Scientist: The target is a SufE family protein from Proteiniphilum sp.: MTLKDYQDLFVDEFALFDQWSDKYNLLIEYADSSPRRLTQDLLRHRISNCLSRTYFRAENIDGMISIEGWSNSSIMHGLIVYIKKMFHNIPVQDLREVPIDFHVRSGLVDHVTPFRKAAILEIIERINVLLENKT

The starting nanobody, numbered sequentially like the target, is: EVQLLESGGGLVQPGGSLRLSCAASGRTSGIVDSAWFRQAPGKERELVSEINYDGSTLYADSVKGRFTISRDNSKNTLYLQMNSLKPEDTAVYYCNALVLFGEFIYEYWGQGTLVTVSS

The predicted pose of the binder on its target:
Amino acid sequence: MTLKDYQDLFVDEFALFDQWSDKYNLLIEYADSSPRRLTQDLLRHRISNCLSRTYFRAENIDGMISIEGWSNSSIMHGLIVYIKKMFHNIPVQDLREVPIDFHVRSGLVDHVTPFRKAAILEIIERINVLLENKT
Amino acid sequence: EVQLLESGGGLVQPGGSLRLSCAASGRTSGIVDSAWFRQAPGKERELVSEINYDGSTLYADSVKGRFTISRDNSKNTLYLQMNSLKPEDTAVYYCNALVLFGEFIYEYWGQGTLVTVSS
């Protein structure tokens, strides 16, 4: 699946449910789909505007996007797990052609609290800046 | 294993002060980050303050300038000094710690202590 396909899938899956509680349960199910592992090197990557403990790192490794993250909020962790899958095997250069907009198109950032919105936007920005920091 | 035990909650008038304590026991040498969370009735649990092993701190905007997080590593105790308390500070306050075991970090929670700010 492409980066565009994963974003479209997220939007479509959110649209299947009318209630936000059901949409959040989808994210919680995603958080529970794998062990939540936090490593020491992730601790220096704190998301600063978050009501939860949330850590997120995006890196360019040999031209490919590499993502690690963890949150003690199941909603935020589920979002991070989905983002990690979305960018799996995605070249950094694909960000030039496909903007990251699933969080806006799904209505997520317009529904959550201002602190969660700021946290989500900070996560997205850490991915977007990989285009600027190429080596 | 790490166990966390909060104390110091109670009833206080608006404008008053309380000092919360969280005593850590067990394998405390691995604690790399400590925090206070709170949960008011009908609300989500939210971060109040956090202190890293290097002493750097973070505060929720709603408590900045009124609350101070600190720790005493010789006593394995985390503190929250709460000044100028308001009714909206009424909540159960939870101690929280991140503990390094081998390559992985584990999160531990206390049982909570109730703070009520009321006339």

Colleague: Every structure and effect here is computed rather than measured, coming from a model that predicts the complex and rates its interface.

Scientist: What does L98I do? The binder's L98, in CDR3, rests against target L38 and R53.

Colleague: The modelled interface deteriorates sharply, leaving no reliable pose. The residues are the same size, so branching next to the backbone may fit poorly here.

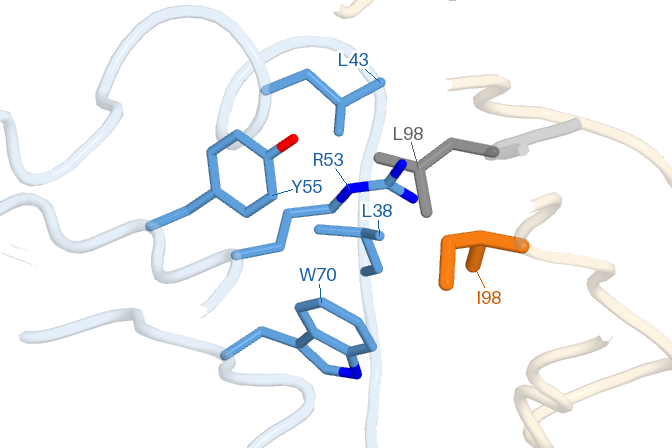
L98I near target L38, R53 and Y55, with the old side chain gray, the new one orange and target residues blue. Only one of the repeated predictions is pictured each time, with dashes for its possible hydrogen bonds; the text follows the consensus of the predictions, so the two can differ.

Scientist: And N96V? This CDR3 asparagine hydrogen-bonds to target R53.

Colleague: It is predicted to weaken binding greatly, and the nanobody's placement becomes uncertain. Valine's side chain cannot make that hydrogen bond, which probably matters.

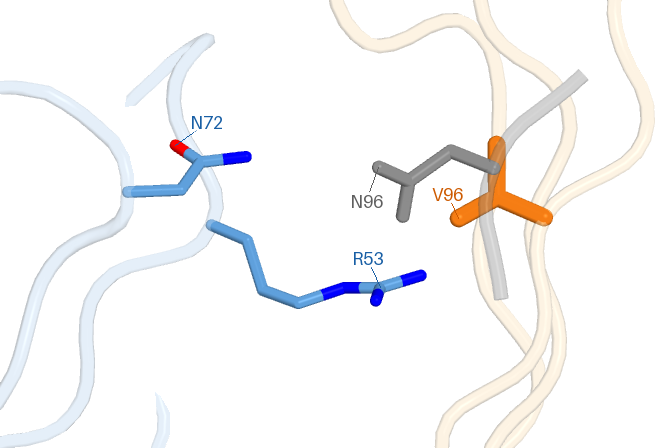
N96V with target R53 and N72.

Scientist: A35 in CDR1 only grazes target R53. What about A35W?

Colleague: That mutant scores far below the starting design, with no dependable pose. Tryptophan is probably too bulky for the space.

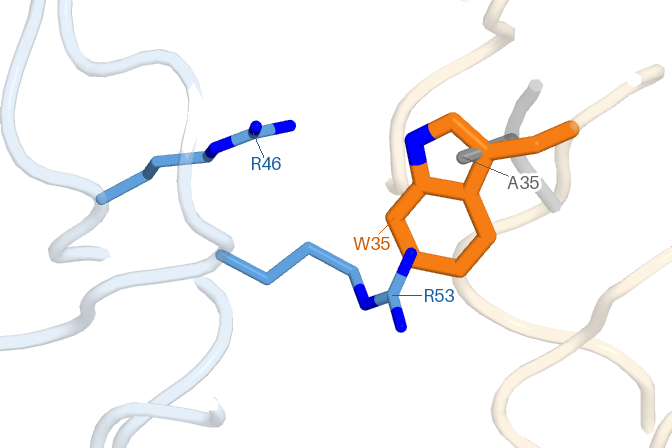
A35W with target R46 and R53.

Scientist: I105 in CDR3 shares a backbone hydrogen bond with target L38 and contacts L38, T39, Q40 and L43. How does I105S fare?

Colleague: It is expected to reduce affinity severely. No convincing complex emerges, perhaps because small, polar serine cannot cover the target's leucines.

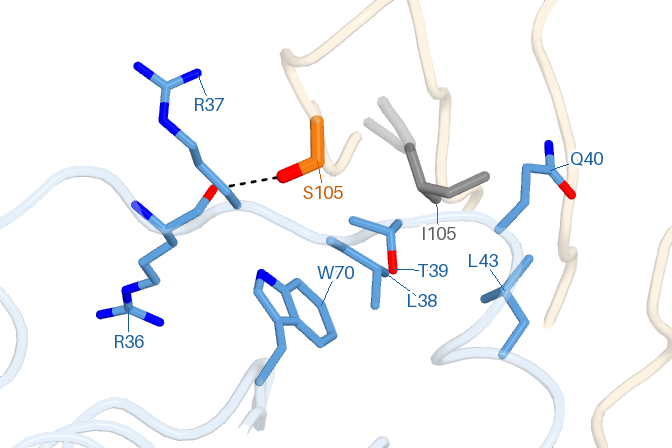
I105S with target L38, T39, Q40 and L43.

Scientist: Suppose that position takes I105V, together with E103I. The binder's E103 just brushes target T39 and Q40.

Colleague: The modelled interface improves, and this becomes the template, the design that further substitutions build on. V105 keeps the backbone bond and the contacts with target L38 and L43, while I103 adds a backbone hydrogen bond with Q40. CDR3 may lie better along the target, though neither substitution can be credited alone.

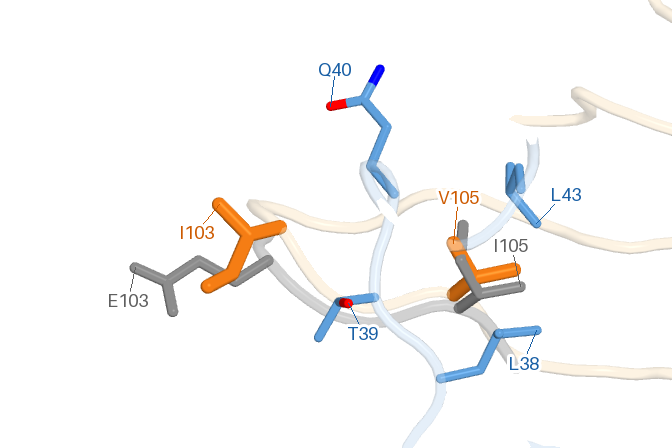
E103I and I105V with target L38, T39, Q40 and L43.

Scientist: What about L58S in CDR2, where the leucine has no consistent contact with the target?

Colleague: It scores about level with the template, which stays. Serine finds no lasting partner either.

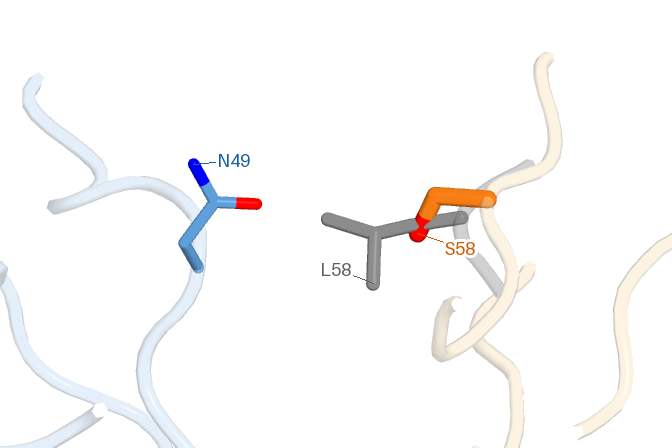
L58S with target N49.

Scientist: How about D33E with L98I? D33 in CDR1 forms a salt bridge with target R53, and L98 now touches target L38, R53 and Y55.

Colleague: The pair is predicted to weaken binding greatly, and its pose is unreliable. L98I was already damaging alone, so the longer acid's effect can't be separated out.

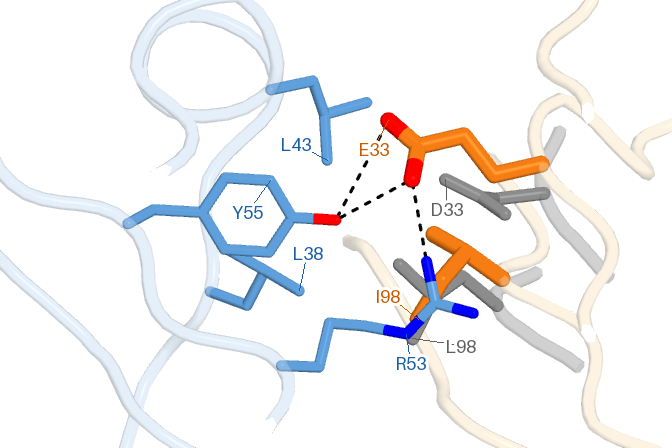
D33E and L98I with target L38, R53 and Y55.

Scientist: And L58R with L100P? L58 has no steady partner, while L100 in CDR3 leans on target Q40.

Colleague: Expected affinity is essentially unchanged, so neither is kept. R58 hydrogen-bonds to the backbone of target S48 but lies against the like-charged R46. P100 still touches target Q40, which the binder's G102 and V105 now also reach, while L98 loses target Y55. Gains and costs may cancel.

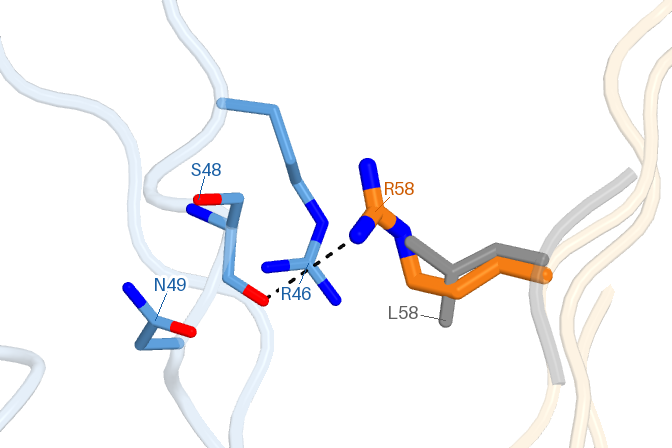
L58R with target R46, S48 and N49.

Scientist: What happens with D33W and F104K? D33 pairs with target R53, and F104 in CDR3 lies against target R37 and T39.

Colleague: The modelled interface deteriorates badly, with no trustworthy pose. Tryptophan removes a salt bridge, and lysine would bring positive charge near R37. Either or both could be responsible.

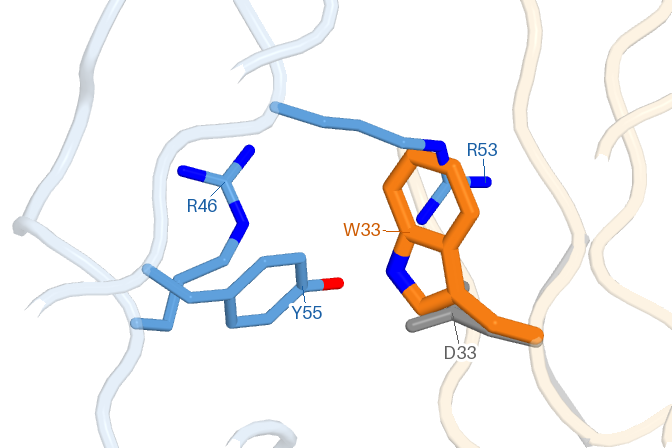
D33W laid onto the earlier design's pose, with target R46, R53 and Y55.

Scientist: And F104R alone, replacing that same ring beside target R37 and T39?

Colleague: It scores below the template. R104 still touches R37, but two positive charges now sit close together and probably repel. The binder's E46 also loses contact with target L51.

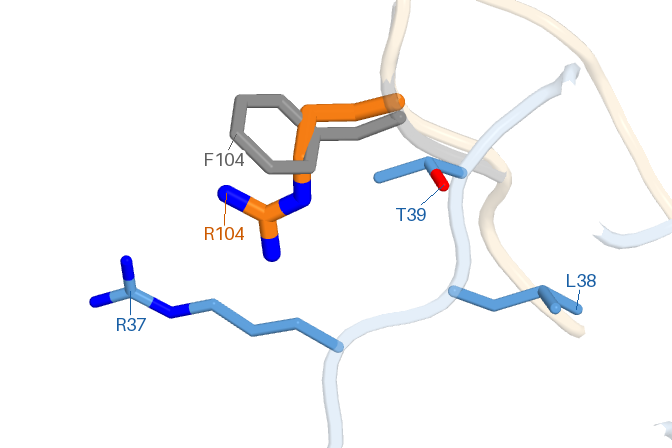
F104R with target R37, L38 and T39.

Scientist: What about L98Y with F104D? That changes the leucine against target L38, R53 and Y55, and the ring beside R37.

Colleague: Together they are expected to reduce affinity, so the template stands. D104 forms a salt bridge with target R37. Y98 keeps target L38 and R53, trades Y55 for W70 and hydrogen-bonds to N72. Despite some gains elsewhere, framework residues F37, E44 and E46 lose target R53, R116 and L51, respectively. The larger tyrosine may be shifting the nanobody.

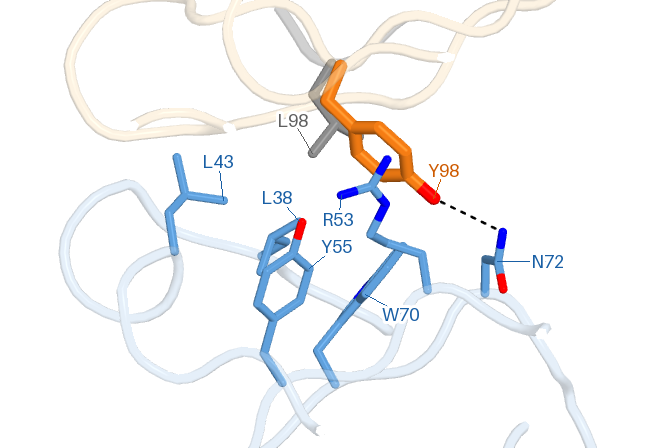
L98Y with target L38, R53, W70 and N72.

Scientist: Back at the alanine that grazes target R53, what does A35E do?

Colleague: That mutant scores far below the template. E35 makes salt bridges with target R46 and R53, but the binder's D33 switches from R53 to R46, F37 loses R53, and E44 loses target R116. The new bridges seem to displace a better arrangement. Given A35W too, this position probably needs to stay small.

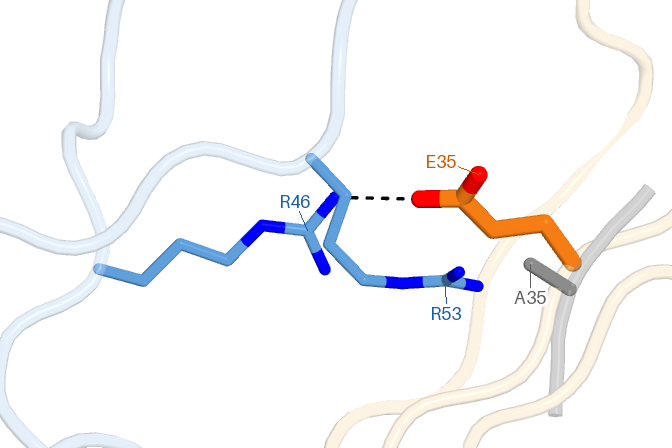
A35E with target R46 and R53.

Scientist: And F104D by itself, in place of the ring against target R37 and T39?

Colleague: It is predicted to strengthen binding and joins the template. D104 makes the salt bridge with R37, and the binder's V105 gains target T39. Charge complementarity would explain why aspartate helps where arginine hurts. It also points to L98Y as the liability in the earlier pair.

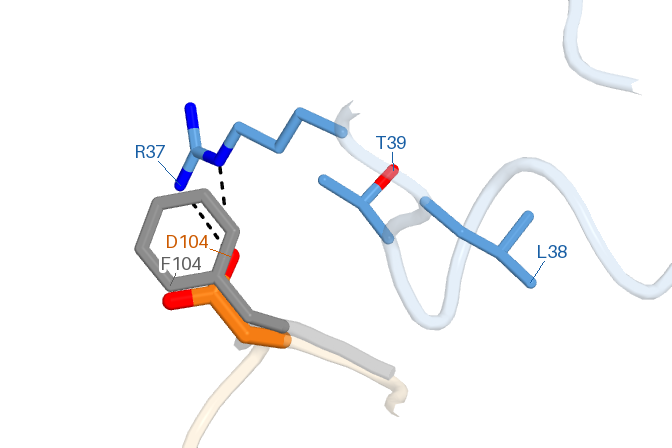
F104D with target R37, L38 and T39.

Scientist: S34 in CDR1 hardly reaches target R53. What about S34Q?

Colleague: The modelled interface holds steady, and the template keeps serine. Glutamine's contact with R53 is just as marginal.

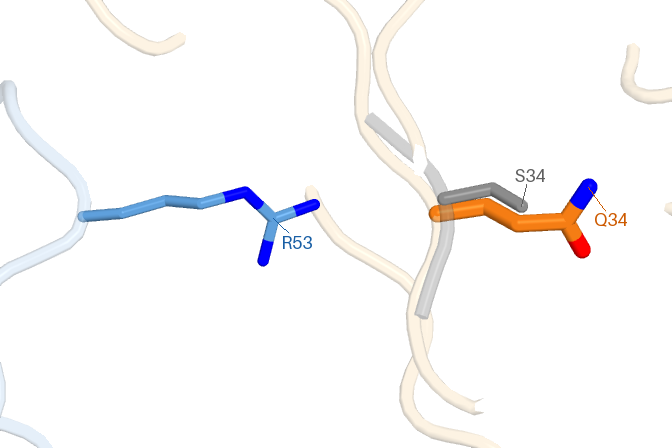
S34Q with target R53.

Scientist: How do Y53K and L100A fare together? The binder's Y53, in CDR2, has no regular partner, and L100 touches target Q40.

Colleague: They are expected to enhance affinity, and both are carried forward. K53 has no regular partner either. A100 still touches target Q40, the backbone of G102 now hydrogen-bonds to it, and V105 settles against it too. D33 loses some packing against target R53 but keeps its salt bridge. A smaller residue at 100 may let CDR3 close around Q40. However, the L100P mutant gained the same contacts with no net benefit, so they don't fully explain this, and Y53K may contribute.

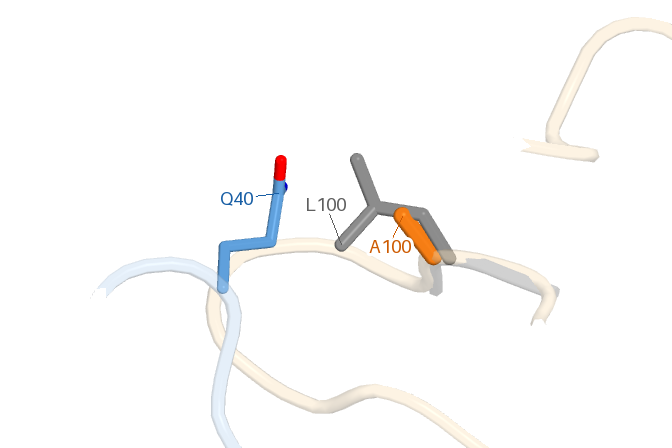
L100A with target Q40.

Scientist: What about I103V, where the isoleucine bonds backbone to backbone with target Q40?

Colleague: Predicted binding is about the same, so I103 stays. Valine preserves that hydrogen bond, which involves no side-chain atoms.

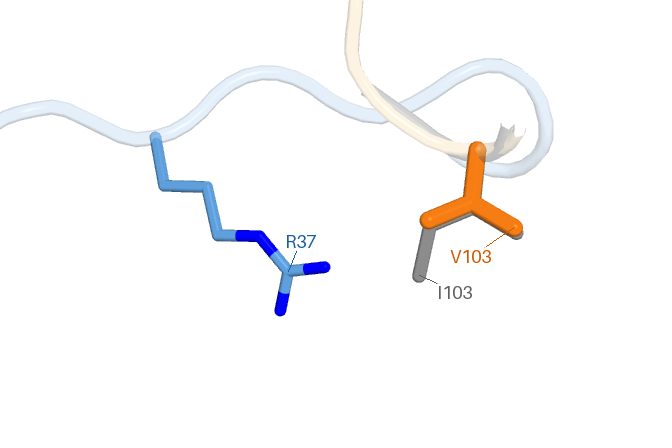
I103V with target R37.

Scientist: And I103Q at that same backbone contact, along with L58Q? L58 now skims target R46.

Colleague: The mutant scores on a par with the template and isn't adopted. Q58 only skims R46 as well, and Q103 keeps the bond with Q40. Both positions appear tolerant.

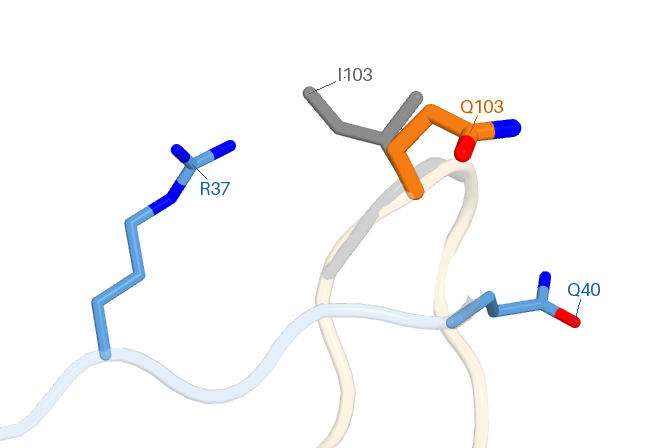
I103Q with target R37 and Q40.

Scientist: Which design comes out best overall?

Colleague: The one carrying Y53K, L100A, E103I, F104D and I105V. It scores far above the start, with a confidently predicted interface: EVQLLESGGGLVQPGGSLRLSCAASGRTSGIVDSAWFRQAPGKERELVSEINKDGSTLYADSVKGRFTISRDNSKNTLYLQMNSLKPEDTAVYYCNALVAFGIDVYEYWGQGTLVTVSS

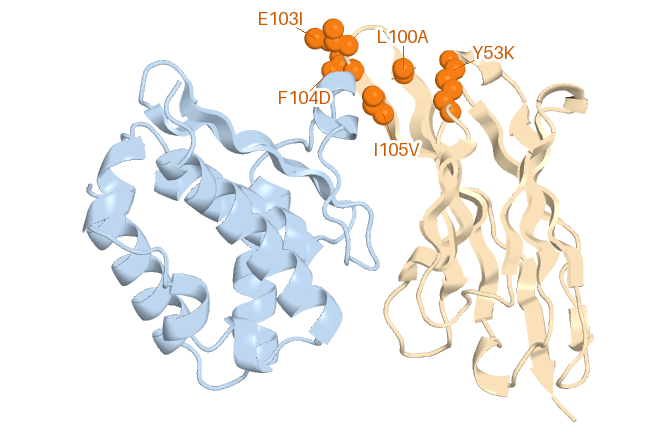
The final complex, with the target pale blue, the binder pale orange and side chains that differ from the start as orange spheres.

Scientist: So what does this target want from a binder?

Colleague: The predictions favor well-placed acids facing its arginines. Target R53 is central, held by salt bridges from the binder's D33, E50 and E107, a hydrogen bond from N96, and packing from F37 and L98. E50 also pairs with target R46, E44 with R116, and D104 with R37.

They also favor backbone hydrogen bonds, from the binder's L47 to target L51 and from CDR3 to target L38 and Q40. Position 105 suits a hydrophobic side chain such as valine, and alanine is enough at 100. Positions 34, 58 and 103 seem to allow variety.

The predictions argue against large residues at 35, serine at 105, positive charge at 104, valine at 96, and isoleucine or tyrosine in place of L98. An added salt bridge appears to help only when it leaves the existing contacts, especially those around target R53, intact.